Q: The target is a BlaI/MecI/CopY family transcriptional regulator from Actinomycetota: MEREPRTRKRSKKLGINGLSTLEADIMNIVWQYKKITVREVHETMLEEGYIPYTTVMAAMNNMAQKGLLKQNKNGKAYVYSAAIGRDTMAKLIVDTVVNKILGGVATPLISHLLKLKKEEDVEKLLELRKELNSK

The starting nanobody, numbered sequentially, is: DVQLVESGGGVVQPGGSLRLSCVASGYTYRALAMGWYRQAPGKEREKVAHITLENSADYADSAKGRFTISRDESKNTVYLQMNSLRPEDTAAYYCRANVFPEGQQYWGQGTLVTVSS

Co-folded model of the target and the binder:
């Protein structure tokens, strides 16, 4: 009984970002709203291409079990919201890159970010540090 | 890999309280969600409560108002405060964690809670 009869192996194929393509699509929709139903997510996704309703429903239920979505029962229907904010998700992904790729040392990533030609990000980080020092 | 160790189970009289603890060890990543499930003999395993990284808690109807889940992020520990215990709460209680980024879930070995006189 040590082997389960599954068509899909348990896999760490989610990669560094921790989200499947479907999960990422759903999260990007959900982050736009305080509350949303499976039907509303499904209708939004249909604008981008065909997908079965039951596929979306199953994914959202699984995402609630994983802690990506918050599931609230409203009668017989579920209403969803994001359990993890967009900024928190970004931090988790960066932490994964540091830990899994950079050996726990963030210096190469920091060096790269400081060298970016997009001065807006660098200037905002420097401005924030100065504000903390000036009080 | 992740290892989950539950503690705090035991025998208690109806109306009593117990506090379950679950410590996650053996990993460097954050648990996206942690929670408690239970299984009484002859029944399916059912969710009791879970709590997310951003402290959003969710409870089964049977636990609402009597049980409180909490999380100590610095210790990778989740707690379940169980008050006003009833004989129907008798079960093996299992800790579950969903870790990021792998998406894999881990289960503890379980801790037995018996509510009887």

A: Every structure and binding effect discussed here is computed, not measured.

Q: True or false: a nanobody with Y29→F and S56→K would outperform the starting baseline.

A: False; it is predicted to underperform. In CDR1, Y29 rests against target K100, while S56 in CDR2 grazes target K70. The variant has no reliable pose, so the contacts cannot say which substitution hurts. Neither is kept.

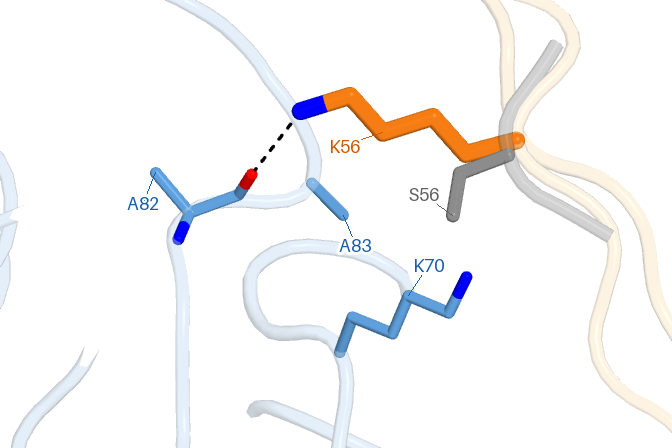
S56→K near target K70, A82 and A83, with the old side chain gray, the new one orange and target residues blue. These views use one predicted model apiece and draw its polar contacts as dashes; the text follows the consensus of the predictions, so the two can differ.

Q: What is the expected outcome of A57→I with N98→F?

A: Probably improved binding. In CDR2, position 57 gains a backbone hydrogen bond to target K70. In CDR3, N98 touches only target K66, whereas the broader phenylalanine also reaches Q65. Either gain could be responsible, and both substitutions enter the baseline.

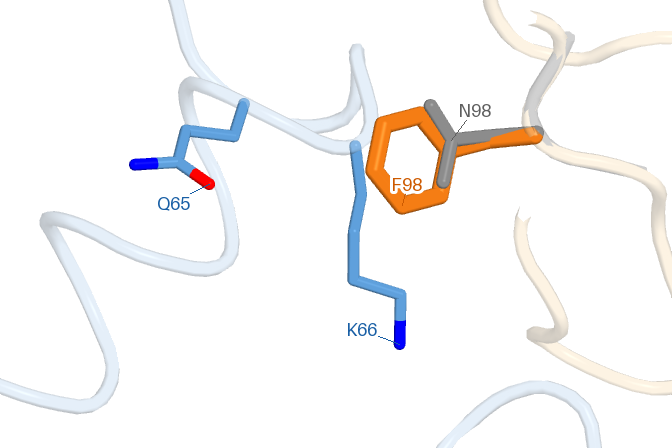
N98→F beside target Q65 and K66.

Q: Claim: a design with F100→Y and E102→P binds about as well as the baseline. True or false?

A: False; predicted binding is far worse. In CDR3, F100 nestles among target G18, M89, L92 and I93, and E102 forms a salt bridge with target K100. The variant cannot be placed confidently, but a hydroxyl may suit that greasy patch poorly, and proline cannot supply the charge. The baseline stands.

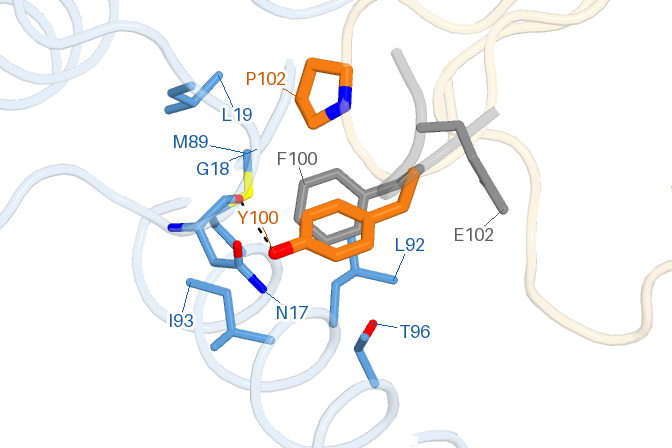
F100→Y and E102→P, with target G18, M89, L92 and I93.

Q: Which way does binding move with Y27→W and E54→W?

A: Sharply downward in the prediction, so both are dropped. Y27 in CDR1 has no stable contact, but E54 in CDR2 lies against target I84 and T88, hydrogen bonding to T88 and the G85 backbone. No dependable pose emerges; plausibly, bulky tryptophan cannot replace those bonds.

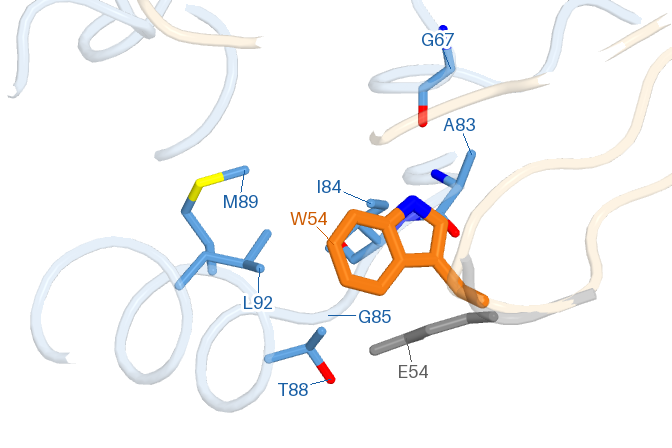
E54→W laid onto the earlier pose, near target I84, G85 and T88.

Q: Would P101→S with G103→N outperform the baseline?

A: Yes, it is predicted to. Serine keeps proline's contact with target T96, though a backbone hydrogen bond to target G18 goes. Where glycine only brushes target K66, asparagine hydrogen bonds to it and meets target L14, which may explain the gain. Binder L32 also picks up target K66 and G67, while binder R30 leaves target L92. Both CDR3 substitutions carry forward.

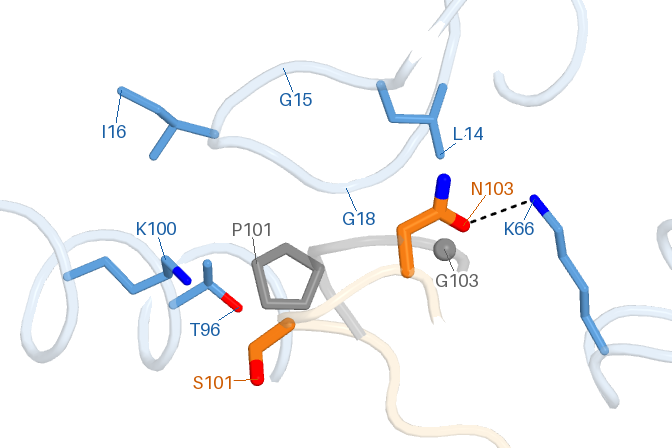
P101→S and G103→N, with target L14, G18, K66 and T96.

Q: What should we expect from F98→Y and N103→F?

A: Probably much weaker binding. Either ring at 98 leans on target K66. At 103, phenylalanine trades the contact with target L14 and the hydrogen bond to K66 for packing against G15 and G18. Binder L32 loses target K66 too. The missing polar bond is a plausible cause, and neither substitution stays.

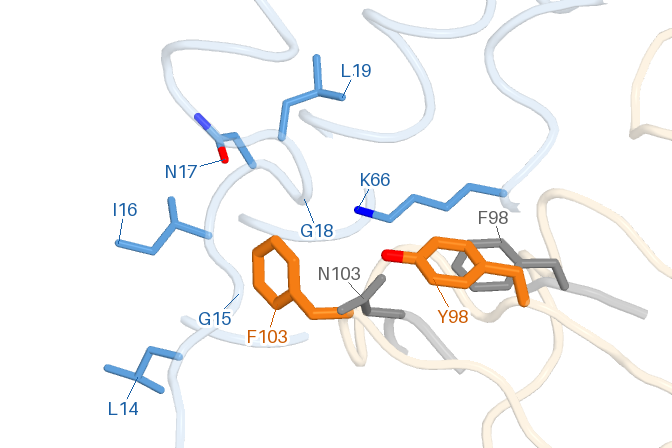
N103→F and F98→Y, with target L14, G15, G18 and K66.

Q: Claim: A31→I, A33→T and E54→D together leave binding about the same. True?

A: False; modelled binding improves, making this the baseline. In CDR1, position 31 has no lasting contact either way, while threonine at 33 turns a glancing touch into a hydrogen bond to the target's K66 backbone. The shorter aspartate preserves glutamate's contacts with target I84, G85 and T88.

Elsewhere, binder Y29 gains target D95 and N99, and binder R30 gains target K91, although binder L32 and L53 shed some packing. No single substitution can take the credit.

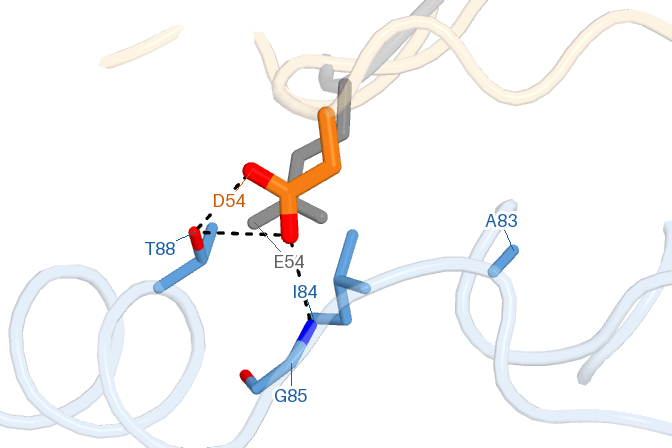
E54→D beside target A83, I84, G85 and T88.

Q: In which direction do L53→S, I57→L and D58→E take binding?

A: Steeply downward, by prediction. L53 sits against target T88, which serine only skims. Position 57 keeps its backbone bond to target K70, and 58 still grazes target Q71. Losing leucine's bulk may unsettle the neighbouring loop, since binder Y29 and R30 lose hydrogen bonds to target N99 and D95. All three are discarded.

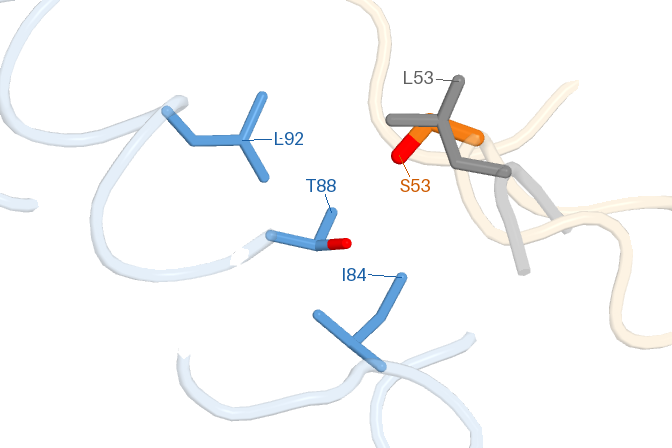
L53→S near target I84, T88 and L92.

Q: True or false: Y29→L, L32→F and S101→D would beat the baseline.

A: False; the design is expected to fall far short and is set aside. L29 touches target N99 but lacks tyrosine's hydrogen bond there and its contact with D95. F32 adds target K66 to leucine's contacts. D101 keeps target T96 and reaches K100, but gives up D95 and a backbone bond to N99. Binder R30 also loses its salt bridge to target D95, so a loosened hold on this helix may be the cost.

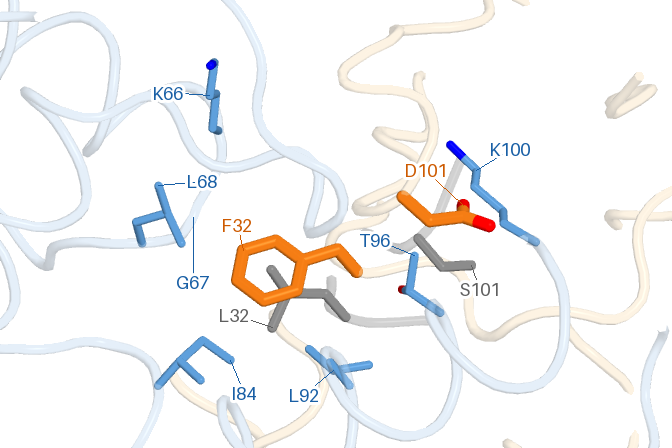
L32→F and S101→D, with target K66, L68, I84, L92, T96 and K100.

Q: What is the likely result of Y29→K with L53→R?

A: Greatly diminished binding is predicted. Lysine abandons target D95 and N99 and scarcely reaches L92. Arginine keeps target T88 and adds L92, but binder R30 loses packing against target K91 and D95. The CDR1 losses seem to outweigh the added contact, and the baseline holds.

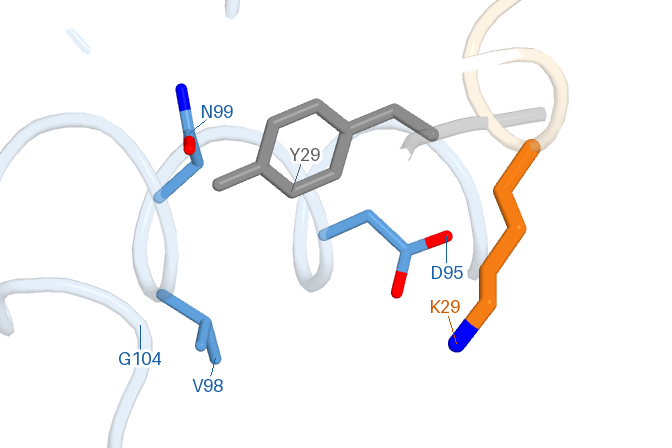
Y29→K with target D95, V98, N99 and G104.

Q: Claim: Y29→M plus N103→V ties with the baseline. True or false?

A: False; computed binding is much poorer, and neither is retained. Methionine lies along target D95, T96 and N99 without tyrosine's hydrogen bond. Valine loses asparagine's hold on target L14 and K66. This suggests that nonpolar replacements cannot make up for the polar bonds, though binder R30 loses contacts as well.

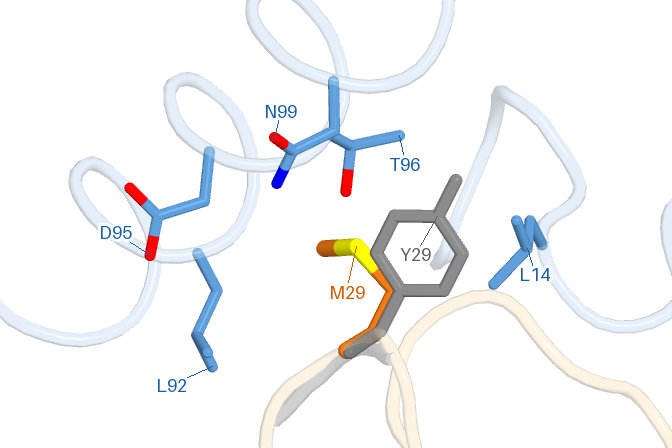
Y29→M, with the old binder laid onto the new pose, near target D95, T96 and N99.

Q: Where does binding go with L53→G and N103→M?

A: Far downward in the prediction, with no trustworthy pose. Glycine removes the side chain resting on target T88, and methionine lacks the amide that bonds to target K66. Either loss could matter. The baseline is unchanged.

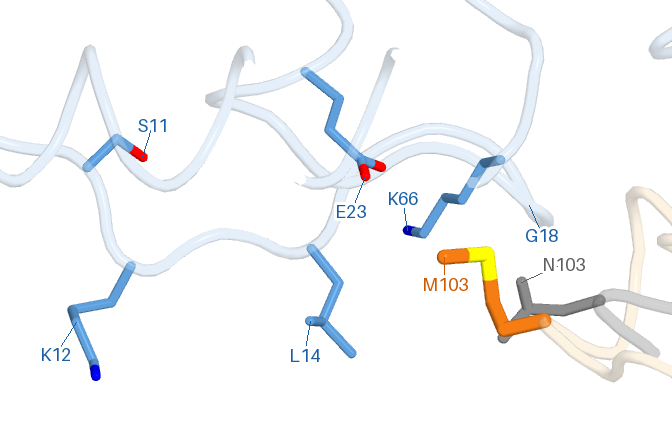
N103→M near target L14, G18 and K66.

Q: Would R30→K, L32→W and F98→L outperform the baseline?

A: No, they are predicted to underperform badly and are dropped. R30 lies against target K91 and D95 and forms a salt bridge with the latter; lysine, despite its matching charge, merely brushes target L92. Tryptophan keeps target L68 but exchanges I84 and L92 for L19 and K66, bonding to the K66 backbone. L98 still meets target K66. Binder Y29 and Y37 also lose hydrogen bonds, perhaps because the larger ring shifts the fit.

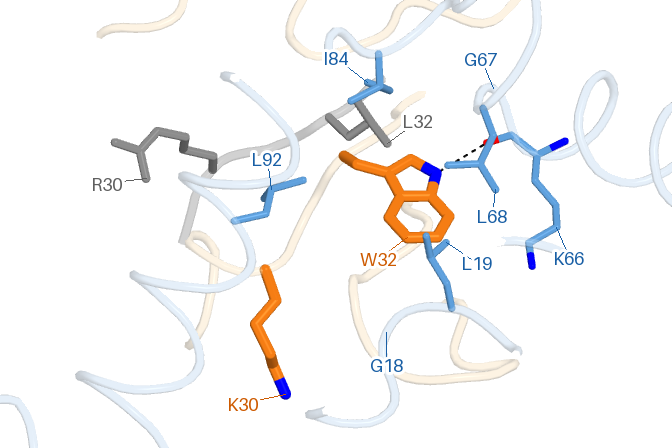
L32→W and R30→K, with target L19, K66, L68, I84 and L92.

Q: What outcome is expected for Y29→V, D54→N and F100→P?

A: Probably far weaker binding, so none is adopted. The pose is uncertain, leaving only chemical inference. Valine cannot reproduce tyrosine's bond to target N99, asparagine removes the charge beside target G85 and T88, and proline lacks the aromatic ring that covers target G18, L19, L68 and L92.

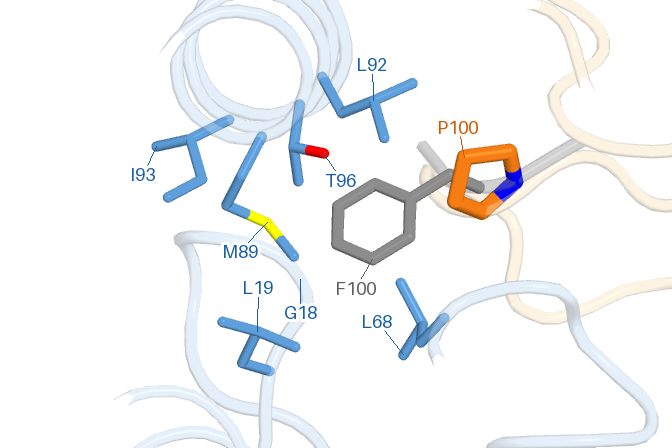
F100→P laid onto the earlier pose, among target G18, L19, L68 and L92.

Q: Claim: F98→D with F100→I binds about equally to the baseline. Is that so?

A: No; it is modelled as binding far worse and is not kept. Aspartate still touches target K66, but the opposite charges yield no salt bridge. Isoleucine retains target G18 and L92 while losing L19 and L68, so it may underfill the patch. Binder R30 loses contacts too.

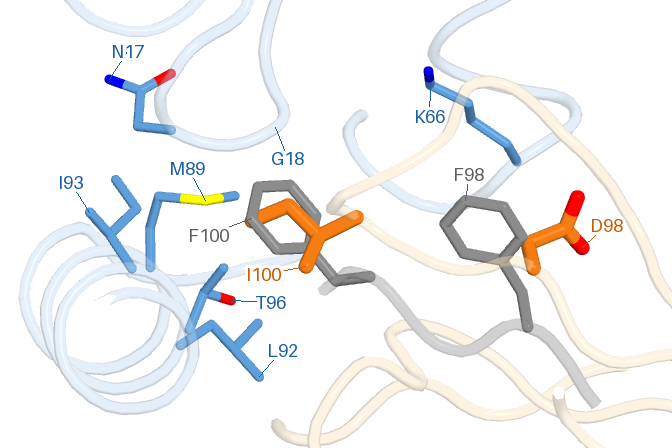
F100→I and F98→D, with target G18, K66, M89 and L92.

Q: Which direction does binding take with T52→L, S56→E and F100→L?

A: Strongly downward, as computed. T52 touches target G67 and hydrogen bonds to the A83 backbone, and S56 also rests on target A83. Larger residues may crowd that spot, while leucine at 100 offers the hydrophobic patch less surface. Without a confident placement, these remain guesses. None carries forward.

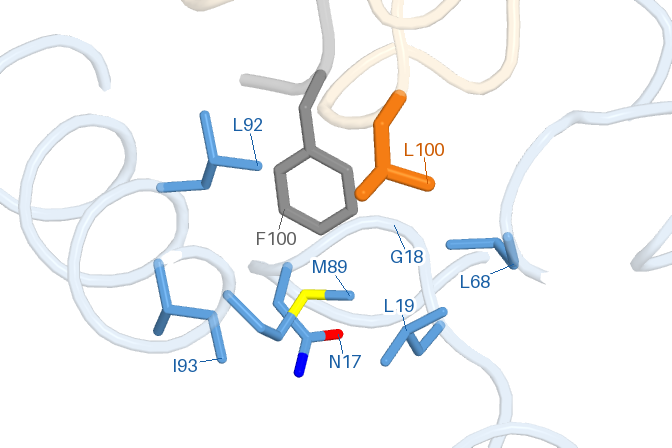
F100→L among target G18, L19, L68 and L92.

Q: Which design comes out best overall?

A: The one carrying A31→I, A33→T, E54→D, A57→I, N98→F, P101→S and G103→N, predicted to bind far better than the start: DVQLVESGGGVVQPGGSLRLSCVASGYTYRILTMGWYRQAPGKEREKVAHITLDNSIDYADSAKGRFTISRDESKNTVYLQMNSLRPEDTAAYYCRAFVFSENQQYWGQGTLVTVSS

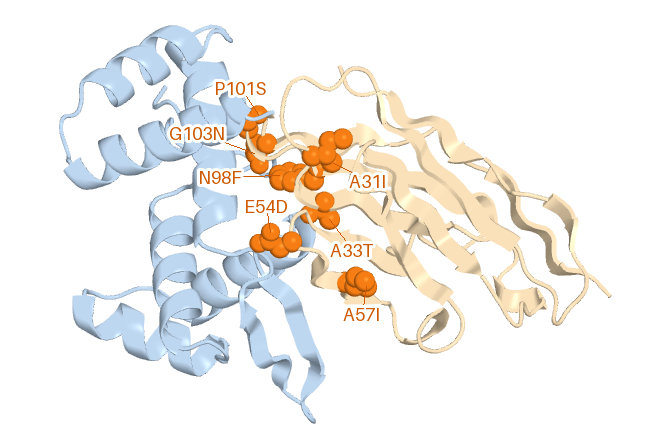
The final complex, with the target pale blue, the binder pale orange and side chains that differ from the start as orange spheres.

Q: What does this target want from a binder?

A: The predictions favor a hydrophobic centre ringed by polar bonds, though grouped substitutions make each preference an inference. At the centre, binder F100 and L32 share target L68 and L92. Binder Y29, R30 and S101 hold the target helix bearing D95 and N99 through hydrogen bonds and a salt bridge.

Around target K66, the favored binder residues are phenylalanine at 98 and hydrogen-bonding T33 and N103. Along target A83 to T88, they are small polar residues at 52 and 56, leucine at 53 and a carboxylate at 54, with the backbone of 57 bonding to target K70 nearby.

Designs fare worse in the predictions when they replace binder F100 or Y29, even with similar rings, enlarge L32, shrink L53 or put a hydrophobic side chain at 103. Extra packing seems a poor trade for the surrounding hydrogen bonds.